User: The target is the NinB protein from Bacteroidota.

Target sequence: MVYNPKKEVDVLRAIEKLKHFIAKGQSFELKRMATSKSPNQNKYFHLIVGWFAWEYGEDFQYVKQEMIKKLICPEVFRTERVNEKTGEIRDAWRSFANISKDETTYVIDKFRDYSAKHAGIYLPEPKDLVALQEIEIQLKNNEKYL

Starting minibinder: MVDMDFRNMDPEEFVEVFHRLMRENSTRQRAIRARLFEIALRNGLDTDDPEFQAAMRELRAAREERAELREILAGFVEAFMQ

Folding the sequences together gives this model.
Amino acid sequence: MVYNPKKEVDVLRAIEKLKHFIAKGQSFELKRMATSKSPNQNKYFHLIVGWFAWEYGEDFQYVKQEMIKKLICPEVFRTERVNEKTGEIRDAWRSFANISKDETTYVIDKFRDYSAKHAGIYLPEPKDLVALQEIEIQLKNNEKYL
Amino acid sequence: MVDMDFRNMDPEEFVEVFHRLMRENSTRQRAIRARLFEIALRNGLDTDDPEFQAAMRELRAAREERAELREILAGFVEAFMQ
């Protein structure tokens, strides 16, 4: 069940459900619903990652999980260290599903700038629909040969 | 084998050198794969053909170099992010 906190009736329903579980002694788990990226933004991001991987000669998942998270945008993806009272500090890396729309916009801008400056690969703007269509066609035509 | 000392590079120099070496490796692998395709067109898909086997050995060496470069990136991330 998903409750929208901007709708008063949903907030009331969530409170009533919680009261019901407490009254019955029922175990429950509260989860924050992850804010999803817009479909257009997510589709665009994966398209330019795919194009970078193709031009760069690299695996799509390596570009996405290693290069973007750890080399290009560590300030967005690097997260919590282990509590010092438990003795160890370790890096953790956020999932792309767990970053916001604004963070994704920042990652896209940083990735495009990085690609041009350091890899010599032009990644089209989201509004350049002709260039994006050509990239999608080329990736589809070559996918079975990877 | 990668013959570069990445341990003493500052991060900006590392990024520049790393991407250059990765792109050179990609170009090399692409050329070898094109050669493998041409050999197959001339001689059929005979994997025991000596020319085909030589190109495959070159491709394996280029892929090993690529794996080294990936390990170098992992080491840089650990050192820089620590």
């Amino acid at each position: 069940m998903v409750y929208n906190p901007k709708k008063e009736v949903d907030v009331l329903r969530a409170i009533e459900k919680l009261k019901h579980f407490i009254a019955k002694g029922q175990s429950f788990e509260l989860k924050r619903m992850a804010t999803s990226k817009s479909p257009n933004q997510n589709k665009y991001f994966h398209l330019i990652v795919g194009w970078f991987a193709w031009e760069y000669g690299e695996d799509f998942q390596y570009v996405k999980q290693e290069m973007i998270k750890k080399l290009i945008c560590p300030e967005v993806f690097r997260t919590e260290r282990v509590n010092e009272k438990t003795g160890e500090i370790r890096d953790a890396w956020r999932s792309f599903a767990n970053i916001s729309k604004d963070e994704t916009t920042y990652v896209i801008d940083k990735f495009r700038d990085y690609s041009a400056k350091h890899a010599g690969i032009y990644l089209p703007e989201p509004k350049d629909l002709v260039a994006l269509q050509e990239i999608e066609i080329q990736l589809k035509n070559n996918e079975k040969y990877l | 084998m990668v013959d570069m000392d990445f341990r003493n590079m500052d991060p900006e120099e590392f990024v520049e050198v790393f991407h250059r070496l990765m792109r050179e490796n990609s170009t090399r692998q692409r050329a070898i794969r094109a050669r493998l395709f041409e050999i197959a067109l001339r001689n059929g898909l005979d994997t025991d053909d000596p020319e085909f086997q030589a190109a495959m050995r070159e491709l394996r060496a280029a892929r090993e170099e690529r794996a080294e470069l990936r390990e170098i990136l992992a080491g840089f991330v650990e050192a820089f992010m620590q």

Every structure and binding effect here comes from computation, not experiment.

The first trial is H19->G. In the binder's first helix, H19 hydrogen-bonds to target Y56 and Y114 and packs against both, plus H118. Is this substitution bad news for binding?

Reply: Yes, predicted binding suffers, so the start remains the working design. No reliable pose emerges, probably because glycine offers neither the ring nor its hydrogen bonds.

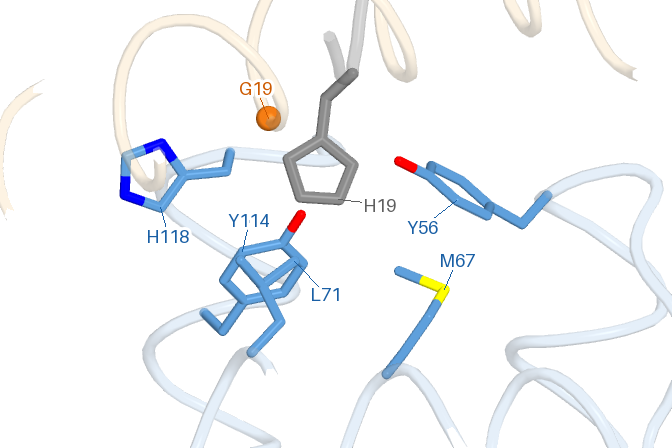
Binder H19->G near target Y56, Y114 and H118, with the old side chain gray, the new residue orange and target residues blue. Here and below, any dashes link polar atoms that lie close in one sampled model; the text follows the consensus of the predictions, so the two can differ.

User: Binder S26 hydrogen-bonds to target Y56's backbone, while second-helix R70 forms a salt bridge with target E58 and touches Y62. Do S26->H and R70->K make the binder stickier?

Reply: Yes, stickier in the prediction, and both enter the working design. H26 rests against target Y56 and G57, while K70 keeps the bridge and packs against target E58 and Y62. Binder M22 gains contact with target E58, binder R66 gains a hydrogen bond to target Y56's backbone, and binder R30 loses one to target W54's. Either substitution could be responsible.

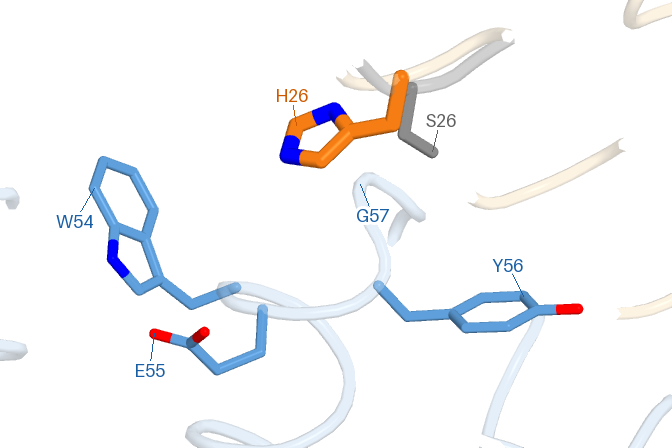
Binder S26->H beside target Y56 and G57.

User: Binder R23 touches target Y56 and A119, hydrogen-bonding to the latter's backbone. Binder V77 touches the target's K70. True or false: R23->E with V77->F strengthens binding.

Reply: False; predicted binding gets much weaker, with no dependable pose. Glutamate cannot donate arginine's hydrogen bond, and phenylalanine may crowd valine's site.

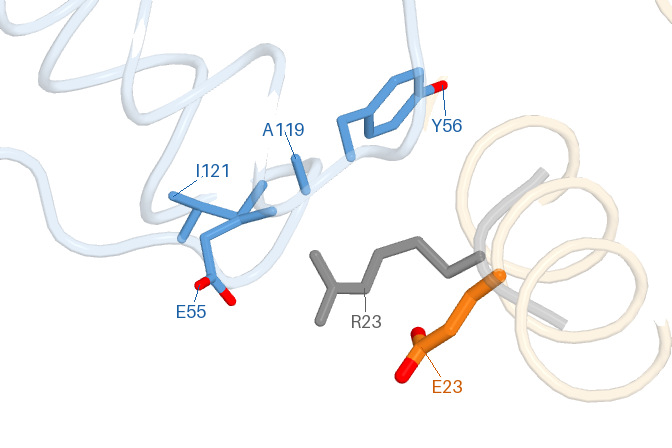
Binder R23->E near target Y56 and A119, overlaid on the earlier pose.

User: Next, R23->F replaces that same arginine, alongside R66->H. Binder R66 hydrogen-bonds to the backbone of target Y56 and G57 and pairs with E58's charge. Bad news?

Reply: Yes, computed binding suffers badly, and the binder's placement is uncertain. Neither ring reproduces arginine's reach and steady positive charge, so both helices may lose anchors.

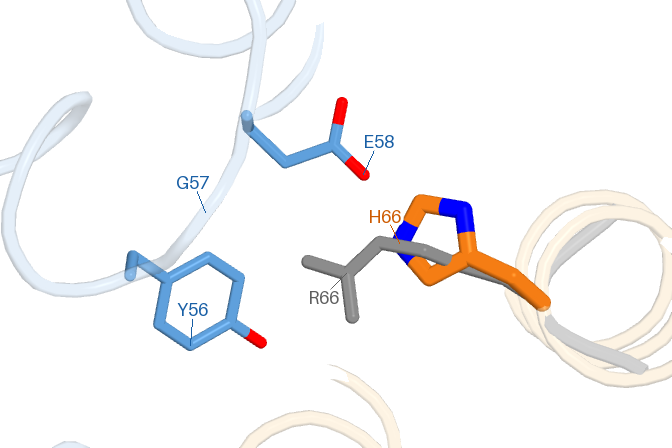
Binder R66->H near target G57 and E58, overlaid on the earlier pose.

User: Binder K70 has its salt bridge to target E58 and leans on Y62. Does K70->I make the binder stickier?

Reply: No, far less sticky by prediction. The new contacts are unresolved, but a branched, uncharged side chain cannot keep the bridge, which likely matters.

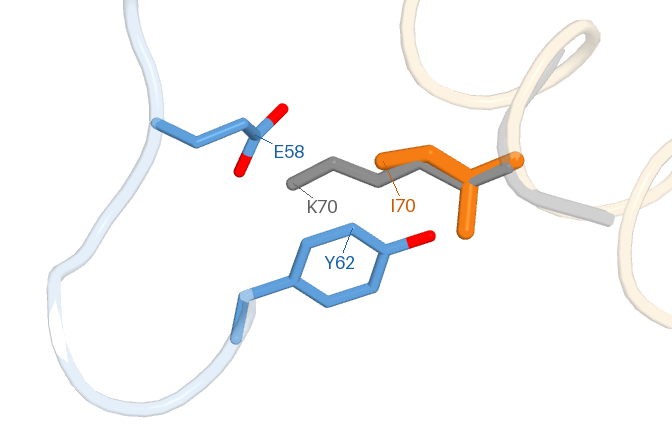
Binder K70->I near target E58 and Y62, overlaid on the earlier pose.

User: Binder V15 touches target H118, and binder H19 engages target Y56, Y114 and H118. True or false: V15->I with H19->G improves binding.

Reply: False; modelled binding falls sharply, without a trustworthy pose. Losing histidine is a plausible cause, since H19->G alone also ranks lower. Isoleucine's own effect is unknown.

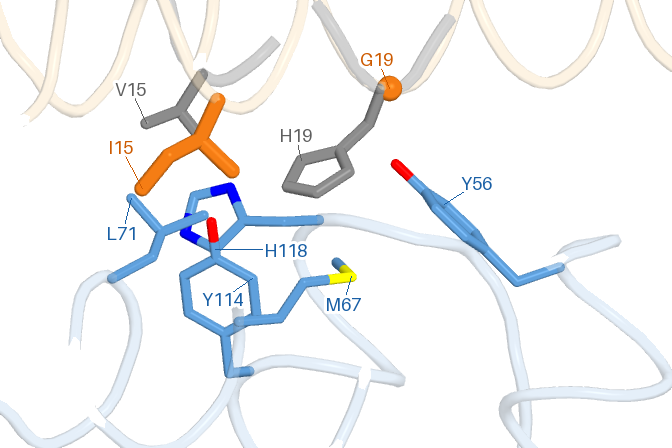
Binder V15->I and H19->G near target Y56, Y114 and H118, overlaid on the earlier pose.

User: K70->R changes the binder's partner for target E58 and Y62, while Q82->E changes its terminal residue, which has no lasting contact. Is that bad news?

Reply: Yes, predicted binding suffers greatly, and no clear pose remains. The contacts don't explain this, because arginine forms the bridge in the starting design. The added negative charge or the presence of binder H26 might matter.

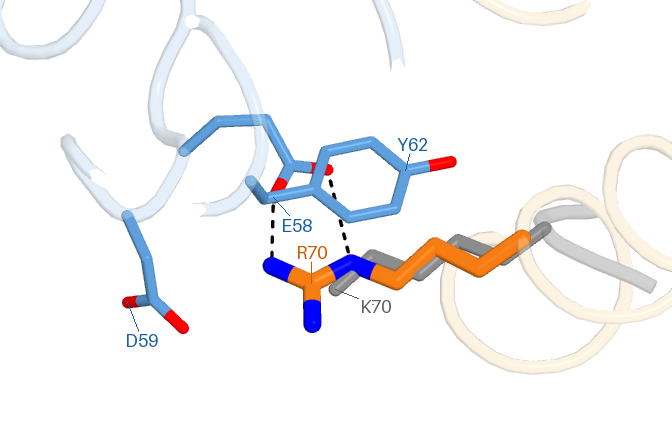
Binder K70->R beside target E58, D59 and Y62.

User: Binder F76, in the second helix, lies against target L71. Is F76->I stickier?

Reply: No, much less sticky in the model, with no settled placement. Isoleucine is also hydrophobic, but may be too short to replace the ring's contact.

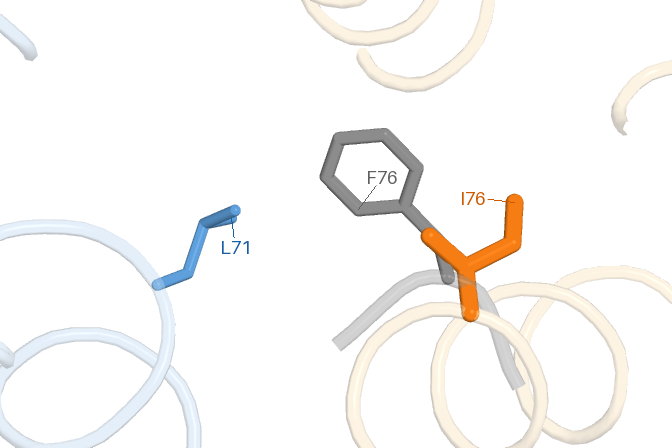
Binder F76->I near target L71, overlaid on the earlier pose.

User: Binder F18 only grazes target Y56, as binder M81 does target R78. True or false: F18->L with M81->Q strengthens binding.

Reply: False; expected binding is far weaker and the pose unreliable. Such light contacts hardly explain it. Perhaps F18 supports the binder's fold, or position 81 prefers a nonpolar side chain.

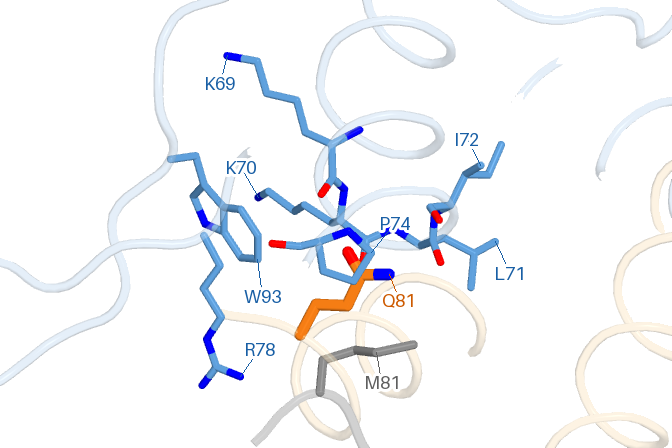
Binder M81->Q near target P74, R78 and W93, overlaid on the earlier pose.

User: Binder M22 packs against target Y56 and E58, the stretch that binder R66 holds through polar bonds. Are M22->F and R66->S bad news?

Reply: Yes, computed binding drops steeply, leaving the contacts uncertain. Serine gives up the salt bridge, and a rigid ring may fit less easily than flexible methionine.

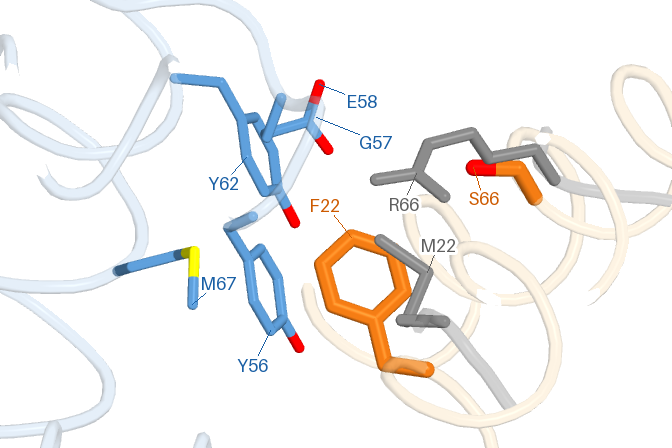
Binder M22->F and R66->S beside target Y56, G57 and E58.

User: Binder L73 meets target L71, a helical turn from the lysine pairing with target E58. Do K70->R and L73->Q make it stickier?

Reply: No, the prediction is far less sticky, with no firm pose. Polar glutamine may suit the hydrophobic patch poorly, though K70->R also appears in another large loss, so the blame stays open.

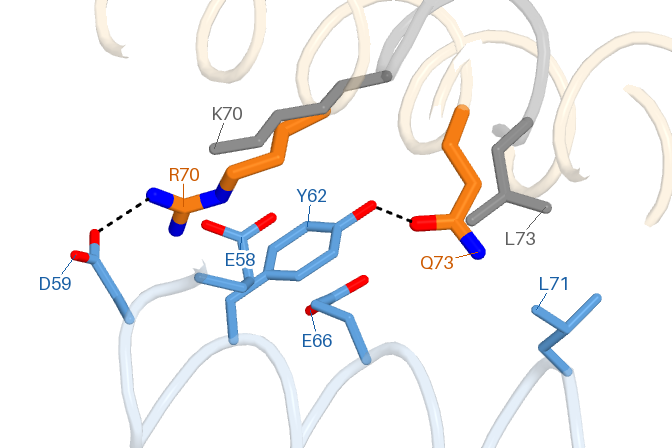
Binder K70->R and L73->Q beside target E58, Y62 and L71.

User: Back to binder R23, on target Y56 and A119, and binder V77, on target K70. True or false: R23->F with V77->W improves binding.

Reply: False; predicted binding weakens greatly, and no arrangement is convincing. Again, a lost hydrogen bond accompanies extra bulk, and either could be the problem.

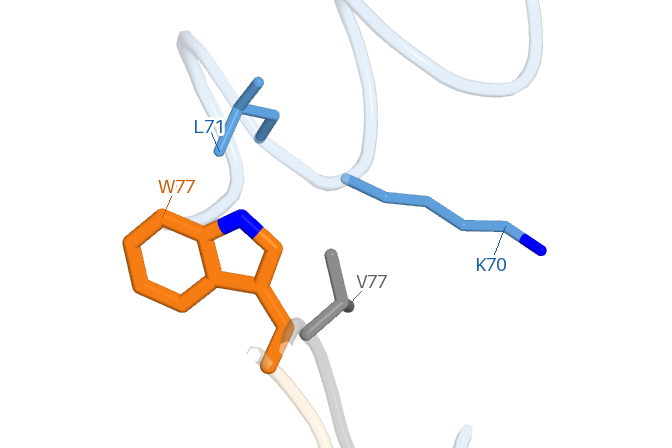
Binder V77->W near target K70 and L71, overlaid on the earlier pose.

User: Binder R66 grips target Y56, G57 and E58, while binder M81 brushes target R78. Is R66->N with M81->L bad news?

Reply: Yes, modelled binding suffers heavily, without a reliable pose. Asparagine is short and neutral, so the missing bridge is a likely contributor. Leucine's effect isn't isolated.

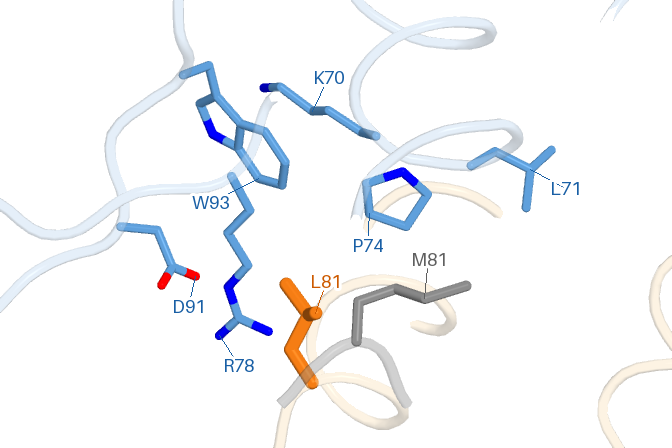
Binder M81->L near target P74, R78 and W93, overlaid on the earlier pose.

User: Does K70->L, replacing the binder lysine against target E58 and Y62, make it stickier?

Reply: No, much less sticky by computation, with unresolved contacts. Leucine fares like isoleucine, suggesting that the trouble is lost charge more than branching.

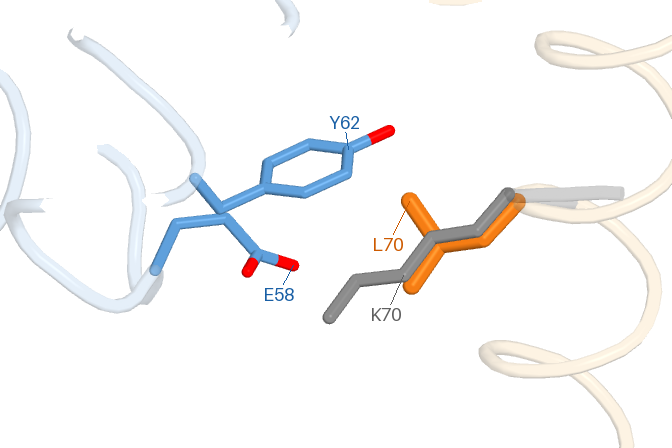
Binder K70->L near target E58 and Y62, overlaid on the earlier pose.

User: In the binder's first helix, E16 skims target H118, and H26 rests on target Y56 and G57. True or false: E16->V with H26->S strengthens binding.

Reply: True, predicted binding improves greatly, and both join the working design. V16 makes no persistent contact, while S26 regains its hydrogen bond to target Y56's backbone. Binder M81 picks up target P74, binder M22 leaves target E58, and binder R66 loses its bond to target Y56. The restored serine bond or the removed negative charge may help, but this trial cannot separate them.

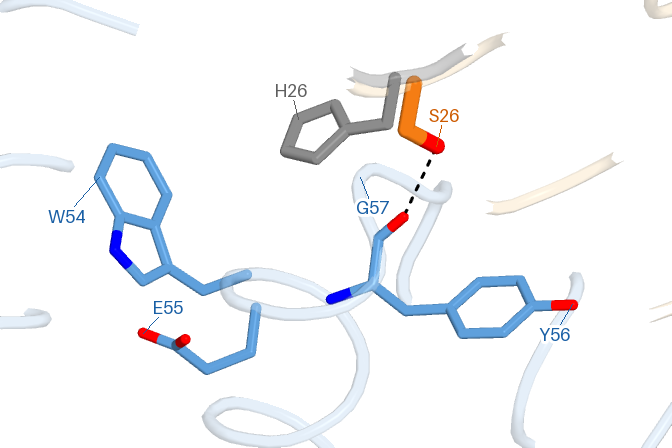
Binder H26->S beside target Y56 and G57.

User: Binder D49 sits in a loop without regular target contact, and binder L73 touches target L71. Are D49->S and L73->T bad news?

Reply: Yes, expected binding suffers severely, and the pose is uncertain. Threonine is smaller, more polar and less suited to helices than leucine, a plausible cause, although the loop substitution could contribute.

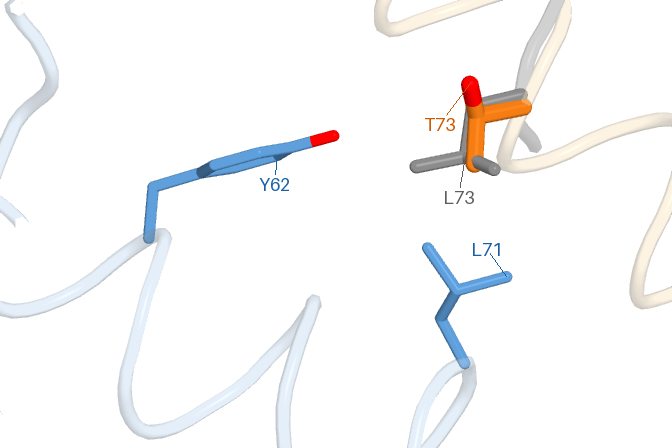
Binder L73->T beside target Y62 and L71.

User: Binder R66 now bonds to target G57's backbone and bridges to E58. Is R66->L stickier?

Reply: No, far less sticky in the prediction, with no dependable placement. Leucine's side chain can make neither interaction, and this lone substitution points to arginine's charged tip as important.

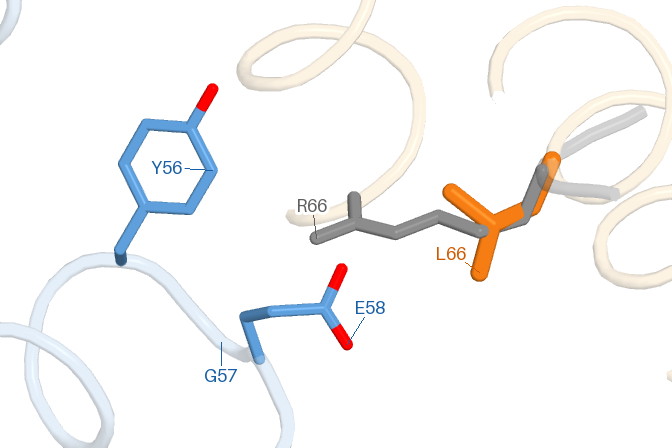
Binder R66->L near target G57 and E58, overlaid on the earlier pose.

User: Binder R30 hydrogen-bonds to the backbone of target W54 and E55, and binder R66 holds target G57 and E58. True or false: R30->G with R66->P improves binding.

Reply: False; computed binding gets much weaker, with no clear pose. Both arginines' bonds are removed, and glycine and proline may also destabilize the helices.

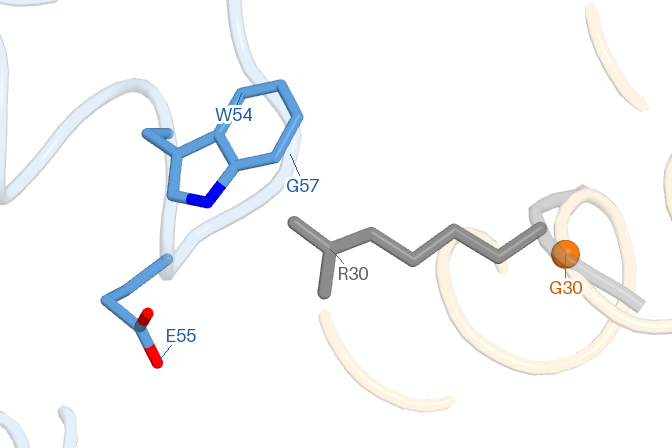
Binder R30->G near target W54 and E55, overlaid on the earlier pose.

User: Binder F80, late in the second helix, has no consistent target contact. Is F80->Q bad news?

Reply: No, good news: predicted binding rises, and the working design takes it. Q80 just brushes target R78. Binder M81 trades target P74 for D91, and binder R23 loses a contact with target I121. A polar residue may suit this edge and let M81 resettle, though the contacts give no clear explanation.

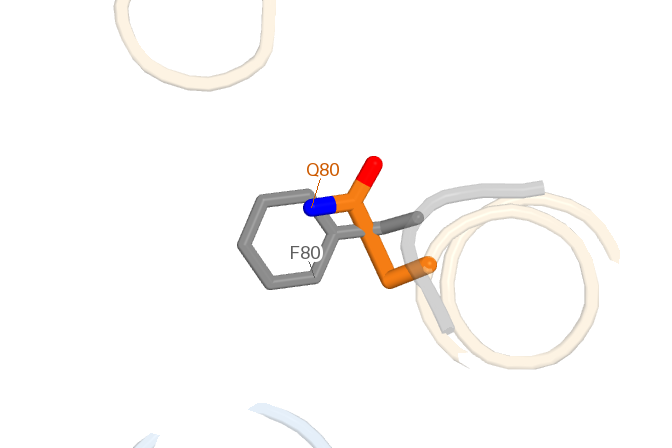
Binder F80->Q, with no target residue near enough to draw.

User: Which design ranks best overall?

Reply: The one carrying E16->V, R70->K and F80->Q, which has a confidently modelled interface and far better predicted binding than the start.

Its sequence: MVDMDFRNMDPEEFVVVFHRLMRENSTRQRAIRARLFEIALRNGLDTDDPEFQAAMRELRAAREERAELKEILAGFVEAQMQ

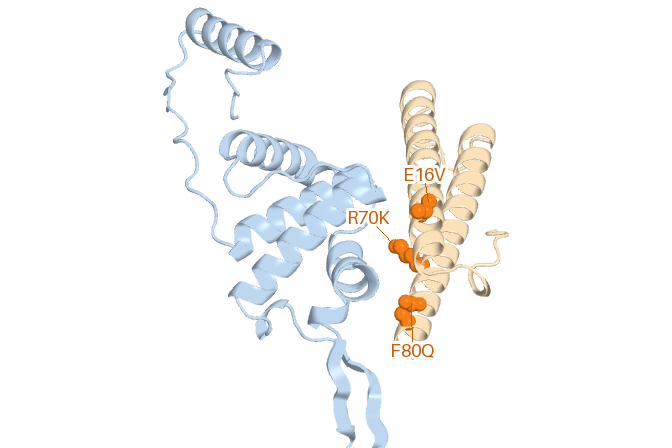
The whole final complex, with the target pale blue, the binder pale orange and side chains differing from the start as orange spheres.

User: What does this target want from a binder?

Reply: The predictions favor hydrogen-bond donors along the target's backbone: binder R30 to target W54 and E55, binder S26 to target Y56, binder R66 to target G57, and binder R23 to target A119. They also favor long, positive side chains at binder 66 and 70, facing target E58, and histidine at binder 19, bonding to target Y56 and Y114.

Hydrophobic packing surrounds these bonds. Binder V15 and M22 cover the target's Y114, H118 and Y56. Binder L73 and F76 meet target L71, and binder V77 and M81 reach target W93. At the margins, the best design has V16 and Q80, though only glutamine's benefit is isolated.

The predictions most directly disfavor glycine at binder 19, leucine at 66, leucine or isoleucine at 70, and isoleucine at 76. Replacing binder R23, making 73 polar or putting large rings at 77 also looks risky, but that evidence comes only from paired substitutions.